Side-chain changes in a minibinder to a Lolium perenne pentatricopeptide repeat protein

Target, pentatricopeptide repeat-containing protein At5g10690-like isoform X2 from Lolium perenne (possibly a single domain of it): MRRANALVAHFRQVLYEGQSVLLYNLLMKGYIKSNFPLGALTVKDEILRQGLKPDRLTYNTIIFACVKSEEIEKAFQFLKDMKEEAKRDGNPELLPDAVTYTTLLKLLKHVAGFRK

Starting design, a 63-residue minibinder: MSKPEYIPELVEKIAKKAKPKGMPKLREIVRKAVKAMKAQSDEEKAEVIAELKAFLAEVEAEN

In silico complex, binder last:
Amino acid sequence: MRRANALVAHFRQVLYEGQSVLLYNLLMKGYIKSNFPLGALTVKDEILRQGLKPDRLTYNTIIFACVKSEEIEKAFQFLKDMKEEAKRDGNPELLPDAVTYTTLLKLLKHVAGFRK
Amino acid sequence: MSKPEYIPELVEKIAKKAKPKGMPKLREIVRKAVKAMKAQSDEEKAEVIAELKAFLAEVEAEN
């Protein structure tokens, strides 16, 4: 199929541009879209094993996977992790942003709505 | 000109068609792609491309 060839051509482009963390971030989104968000939770460890550094998109995506999986404690642990990493590395671009907190608010709304 | 699909959306579409059952294979392909990039090895990159083609063929046959 010509569509499959286009997908391969795009994947080849990403491969030759060396966008390693981007591929993992997209893989996590794929886990979420395939209704298997729990699979996304282990991808951060794989990023680290490859010697790569998670970025803000990595954390925002894995926190969203936690929301979809109803993994409340893990979502807040990842929030804590990104803050600690940003401070340790002196990297303000890794601090939580509006997407981070909006994602967590979706989780809190579900919990609050259930209890109220 | 409509909004063309960009590379991130294409990967998500592959994963959606693969469903949970195909995700372990896709993850392995991504892992090998990252290793091929770090090695700067055209041979390893070509092997990853071949694996992706085979994976896509399997996904389409199983739909």
């Amino acid at each position: 199929m010509r569509r499959a060839n286009a997908l391969v051509a795009h994947f080849r482009q990403v491969l030759y541009e060396g966008q390693s963390v981007l591929l993992y971030n997209l893989l996590m989104k794929g886990y979420i879209k395939s209704n298997f968000p729990l699979g996304a939770l282990t991808v951060k460890d794989e990023i680290l094993r490859q010697g790569l550094k998670p970025d803000r998109l990595t954390y925002n995506t894995i926190i969203f996977a936690c929301v979809k999986s109803e993994e409340i404690e893990k979502a807040f642990q990842f929030l804590k992790d990104m803050k600690e990493e940003a401070k340790r590395d002196g990297n303000p671009e890794l601090l939580p942003d509006a997407v981070t907190y909006t994602t967590l608010l979706k989780l809190l709304k579900h919990v609050a709505g259930f209890r109220k | 000109m409509s909004k063309p699909e960009y590379i991130p959306e294409l990967v998500e579409k592959i994963a959606k068609k693969a469903k949970p059952k195909g995700m372990p294979k896709l993850r392995e392909i991504v892992r090998k792609a990252v290793k091929a990039m770090k090695a700067q090895s055209d041979e390893e990159k070509a092997e990853v491309i071949a694996e992706l083609k085979a994976f896509l063929a399997e996904v389409e046959a199983e739909n």

The site is a largely helical surface of the target. It has a hydrophobic stretch, including F11, L15, L23, Y24, L26 and L27, and polar residues such as K33, S34, T42, E46 and Q50. In the starting design, binder helix 2 runs along this surface from target S34 to target Q50, while helices 1 and 3 make further contacts, many of them near the target's N-terminus. All structures and binding effects described here come from prediction, and none has been measured.

Variant 1. Swapped into the starting design, the R27->M change in helix 2 is predicted to impair binding. Binder R27 lies against target L27, T42 and V43 and hydrogen-bonds to T42, including its backbone. With methionine, the complex cannot be modelled with confidence. Methionine offers a long nonpolar chain but no hydrogen-bond donor, so the polar tip of arginine probably matters, despite the like charge of target R49 nearby. R27 is retained.

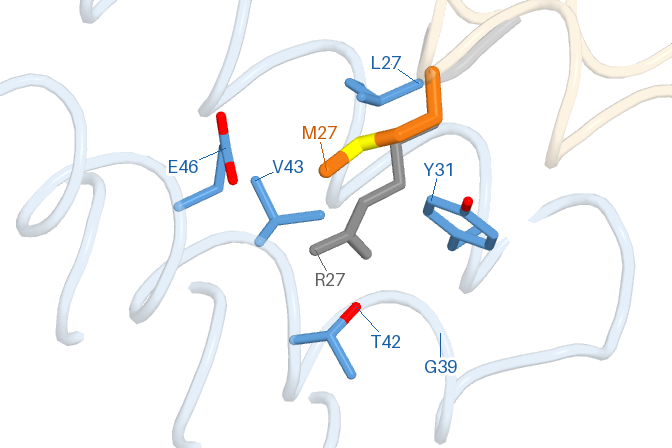
R27->M near target L27, T42, V43 and E46, with the old side chain in gray, the new one in orange and target residues in blue. Dashes in these pictures mark polar contacts in a single prediction; some don't hold up in repeat predictions, and the text doesn't count them.

Variant 2. Under K35->F, also in helix 2, the predicted affinity stays about where it was. Neither lysine nor phenylalanine makes a lasting contact with the target, and an aromatic ring presumably gains little without a surface to cover. Elsewhere, binder I49 loses touch with target F11, and binder K17 is no longer close to the like-charged target R3. The change is not kept.

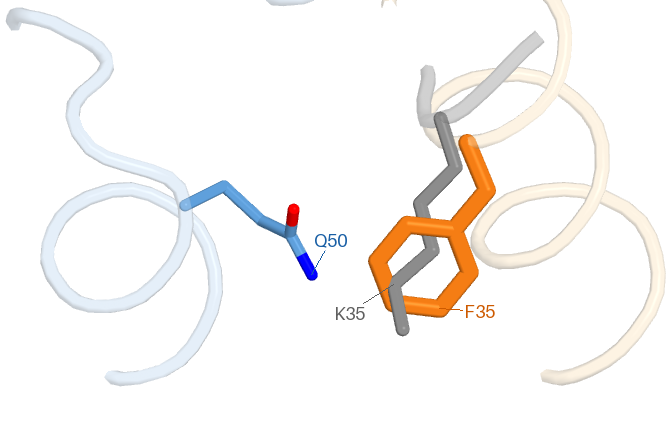
K35->F, shown with target Q50.

Variant 3. Judged against the starting design, P20->R in helix 2 confers improved binding in the model. The proline rests against target S34, whereas the longer arginine reaches target F36, in a loop. Binder R27 also gains a salt bridge to target E46, and the contact between binder I49 and target F11 lapses. Arginine is well suited to lying against an aromatic ring, which may explain the gain, although the new salt bridge could contribute. This variant becomes the best design so far.

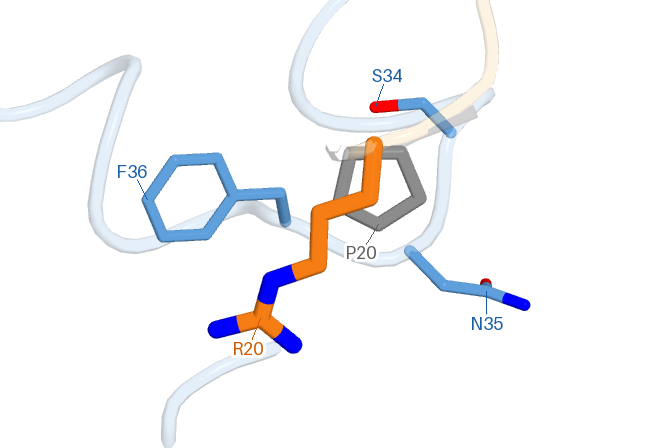
P20->R beside target S34, N35 and F36.

Variant 4. Introduced into the best design so far, the K16->E change in helix 1 does not appreciably alter predicted binding. The lysine has no persistent partner on the target, while the glutamate meets target K33 and forms a salt bridge with it. The charges are complementary, but an ion pair exposed to water often yields little net benefit, and that may be the case here. K16 stays.

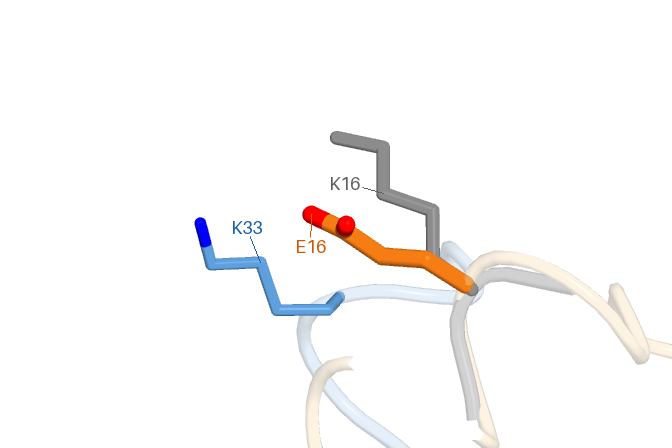
K16->E, shown with target K33.

Variant 5. Under K38->I in helix 2, the computed affinity falls sharply. Binder K38 hydrogen-bonds to target Q50, including its backbone, and the isoleucine variant has no reliable placement on the target. A shorter, purely nonpolar side chain cannot supply these bonds, which suggests that they help fix this end of the helix. The change is dropped.

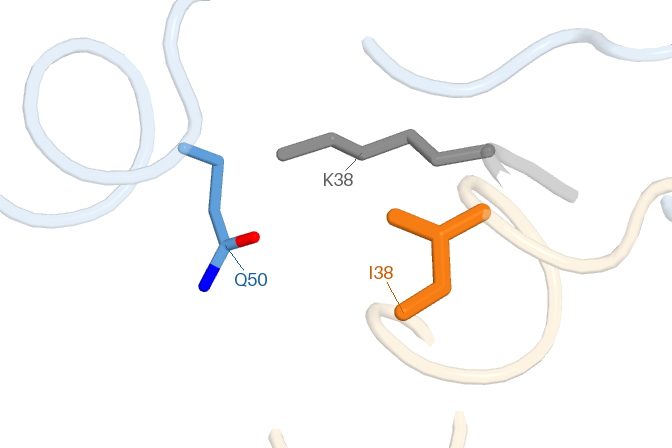
K38->I near target Q50, with the variant laid onto the earlier design's pose.

Variant 6. Compared with the best design so far, A33->L in helix 2 confers greatly diminished binding in the prediction. The methyl group of binder A33 sits against target F11, and with leucine the binding mode becomes uncertain. Although the neighborhood is hydrophobic, there is probably too little room for a larger side chain. Alanine is retained.

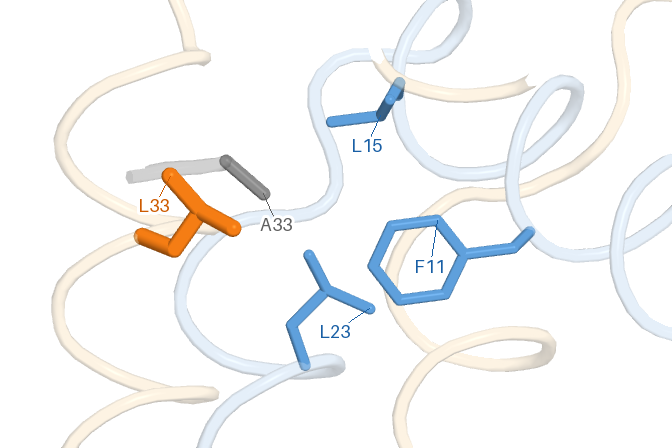
A33->L among target F11, L15 and L23, with the variant superimposed on the earlier design's pose.

Variant 7. The K3->R change in helix 1 leaves modelled binding essentially unaltered. It preserves the positive charge at a position where neither side chain engages the target consistently. The salt bridge between binder R27 and target E46 disappears without evident cost, which hints that this pair is not essential. The change is not carried forward.

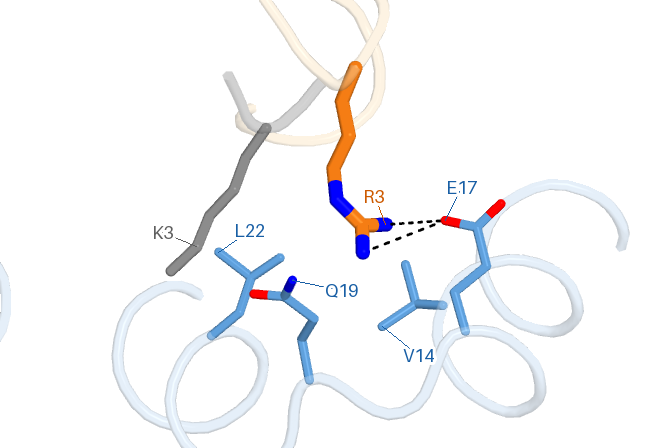
K3->R with target V14, E17, Q19 and L22, the old binder being laid onto the new pose.

Variant 8. Under P8->I in helix 1, the predicted affinity moves upward. The proline only grazes target L26, whereas isoleucine lies against target K29. Other contacts along the helix rearrange: binder Y6 meets target A6, binder L10 meets target R3 and A6, and binder K13 leaves target L7. Isoleucine offers more nonpolar surface and restores the backbone NH that proline lacks, and either property could help seat the helix. The change joins P20->R in the best design so far.

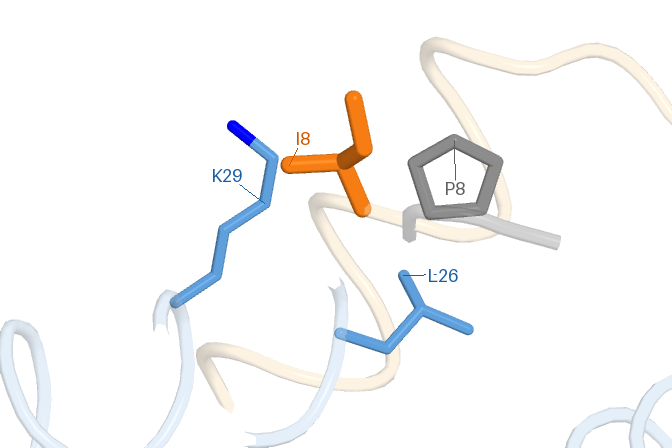
P8->I beside target L26 and K29.

Variant 9. Judged against the best design so far, M37->I in helix 2 confers much stronger predicted binding. The flexible methionine lies among target L15, G18, Q19, S20 and L23. The shorter, β-branched isoleucine instead rests against target Y16, and the binder shifts on the target. In helix 1, binder P4 and I8 now meet target Q19, and binder I7 meets target L23. The contacts of binder Y6, I7 and I8 with target A6, H10 and K29, respectively, are lost.

The benefit plausibly comes from this reseating as a whole, with a more compact side chain letting the helices settle differently, and cannot be assigned to the Y16 contact alone. The best design so far now carries P8->I, P20->R and M37->I.

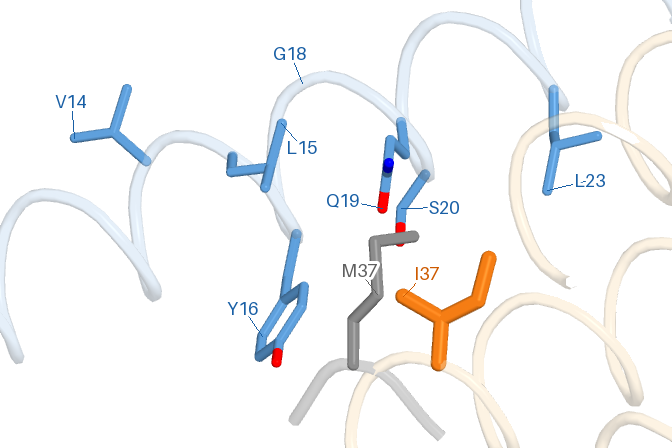
M37->I with target L15, Y16, G18, Q19, S20 and L23.

Variant 10. Swapped into this design, the Q40->R change in the loop after helix 2 is predicted to impair binding severely. In the current pose, binder Q40 both lies against target Y16 and hydrogen-bonds to it. Arginine does neither and merely brushes target R12. Losing the fit to Y16 is the likely cause, perhaps compounded by placing a positive charge near another arginine. Q40 is kept.

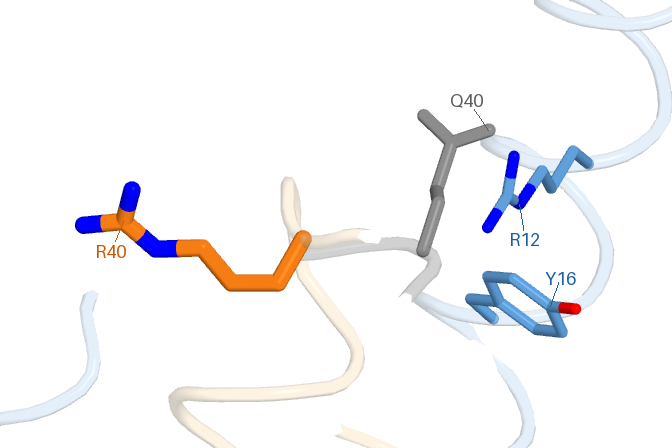
Q40->R near target R12 and Y16.

Variant 11. Under Q40->V, at the same loop position, the computed affinity drops steeply. The glutamine's interaction with target Y16 gives way to a complex with no well-defined arrangement. Valine is short and its side chain cannot hydrogen-bond. Taken with the arginine result, this suggests that the reach and neutral amide of glutamine suit Y16 particularly well. The change is rejected.

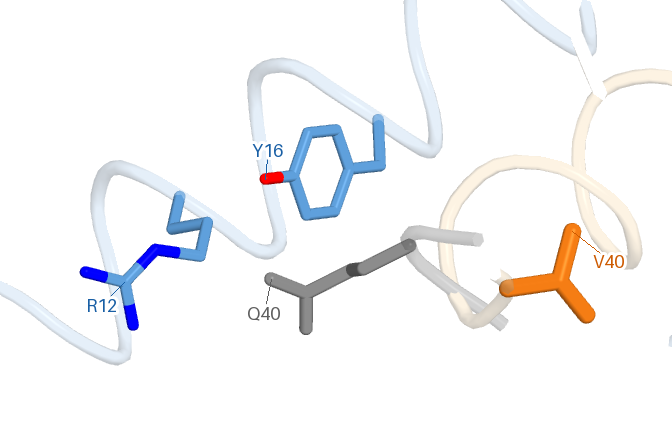
Q40->V near target R12 and Y16, with the variant laid onto the earlier design's pose.

Variant 12. Relative to the best design so far, L26->F in helix 2 confers no clear change in predicted binding. Both side chains lie against target L27. Elsewhere, binder V34 gains a contact with target L23, and binder P4 loses its contact with target Q19. The position appears to accommodate a larger hydrophobic group without profiting from it, and leucine remains.

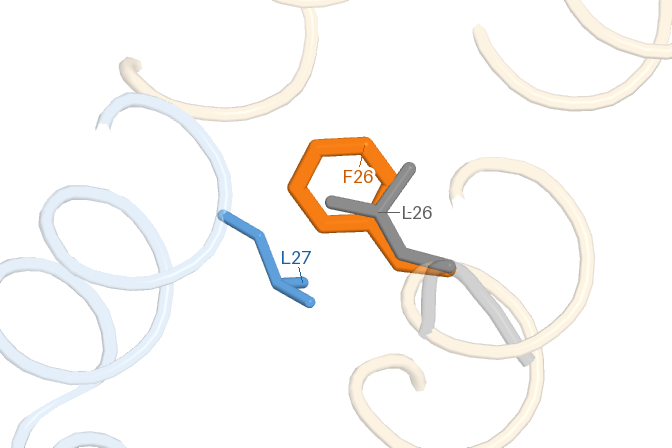
L26->F beside target L27.

Variant 13. The V34->A change in helix 2 greatly weakens modelled binding. Binder V34 sits against target S20 and Y24. With alanine the pose shifts, and the residue ends up beside target F76, outside the previous site. Binder P4 leaves target Q19, and binder R27 loses a hydrogen bond it had been making to target Y31. The bulk of valine is probably needed to hold helix 2 in place, and it is retained.

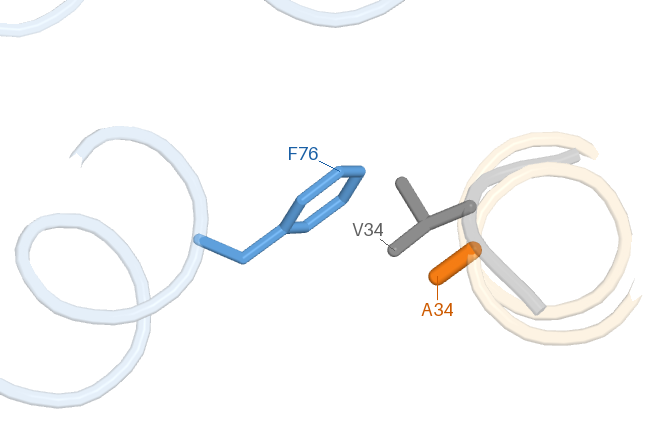
V34->A with target F76, the old binder being laid onto the new pose.

Variant 14. Under A15->S in helix 1, the predicted affinity moves far downward. Binder A15 makes only glancing contact with target L26, G30 and K33, yet the serine variant yields no dependable model of the complex. Such light contacts do not readily explain so large an effect. Serine's lower helix propensity, or a hydroxyl left without a partner, might be responsible. A15 stays.

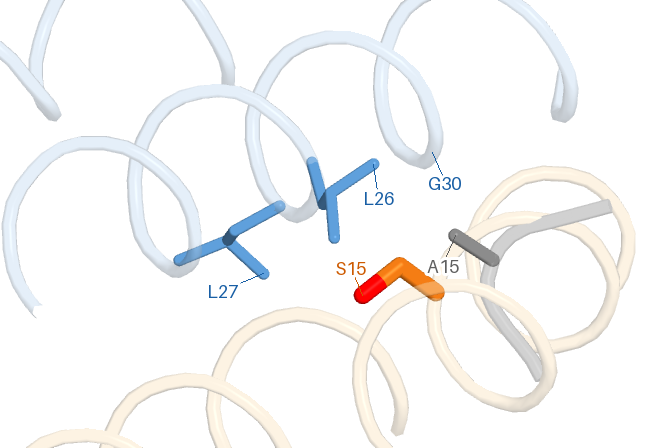
A15->S near target L26, L27 and G30, with the variant superimposed on the earlier design's pose.

Variant 15. Judged against the best design so far, V30->T in helix 2 confers much poorer binding in the model. Binder V30 nestles against target L23 and Y24, and with threonine no convincing bound arrangement emerges. The two side chains have nearly the same shape, differing by a hydroxyl in place of a methyl. The loss therefore points to the cost of burying a polar group in this hydrophobic patch. The change is discarded.

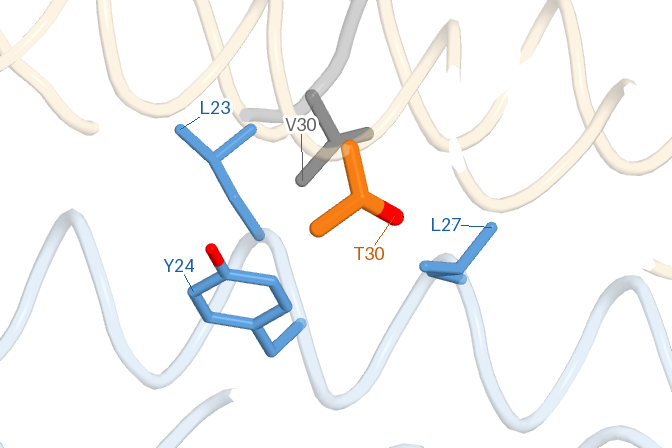
V30->T among target L23, Y24 and L27, with the variant laid onto the earlier design's pose.

Variant 16. Made this time in the design carrying P8->I and M37->I, the A33->L change is predicted to impair binding heavily. Here the alanine lightly touches target L23, while the leucine is modelled against target L108, outside the previous site. Binder I7 and I8 lose their contacts with target L23 and Q19, respectively, and binder R27 loses its hydrogen bond to target Y31. As in variant 6, leucine seems too large for this face of helix 2, and it is not adopted.

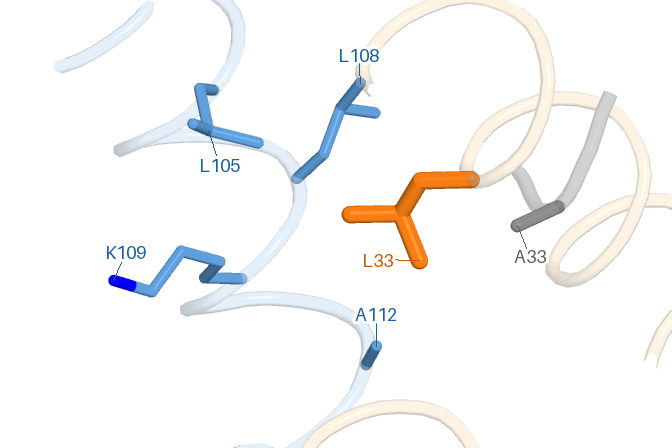
A33->L with target L105, L108, K109 and A112, the old binder being laid onto the new pose.

Variant 17. Under K38->L in helix 2, the computed affinity declines markedly. In the current pose, binder K38 still hydrogen-bonds to the backbone of target Q50, whereas the leucine variant cannot be placed with any certainty. Leucine suits a helix better than isoleucine does, yet both fare badly, so the missing amino group is the likelier explanation. Lysine is retained.

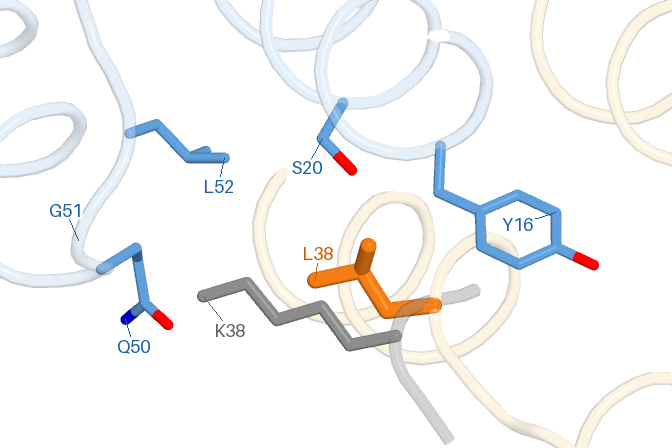
K38->L near target S20, Q50, G51 and L52, with the variant laid onto the earlier design's pose.

The best design overall is variant 9, which combines P8->I, P20->R and M37->I. It is predicted to bind far better than the starting design, and its interface is modelled with confidence.

Final design: MSKPEYIIELVEKIAKKAKRKGMPKLREIVRKAVKAIKAQSDEEKAEVIAELKAFLAEVEAEN

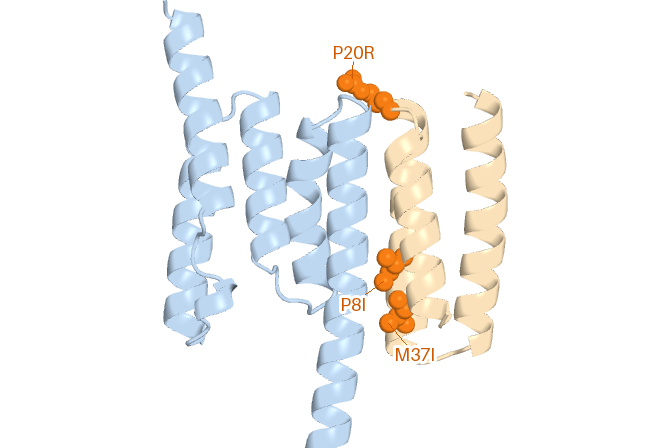
The whole final complex, with the target in pale blue, the binder in pale orange and the side chains that differ from the start as orange spheres.

For this target, the predictions favor a closely fitted nonpolar face on binder helix 2: valine at 30 against target L23 and Y24, valine at 34 against target S20 and Y24, a small alanine at 33, and isoleucine rather than methionine at 37, against target Y16. Binder position 26 accepts leucine or phenylalanine against target L27. In helix 1, they favor alanine at 15 and isoleucine over proline at 8, which in the final model lies against target Q19, L22 and L23.

Around this core, the predictions favor long polar side chains with specific partners: binder R20 against target F36, and binder R27, K38 and Q40 hydrogen-bonded to target Y31 and T42, the Q50 backbone, and Y16, respectively. They disfavor nonpolar replacements at binder positions 27, 38 and 40, arginine at 40, a hydroxyl at 15 or 30, more bulk at 33 and less bulk at 34. The changes tried at binder positions 3, 16 and 35 bring no predicted gain, even where they add a salt bridge.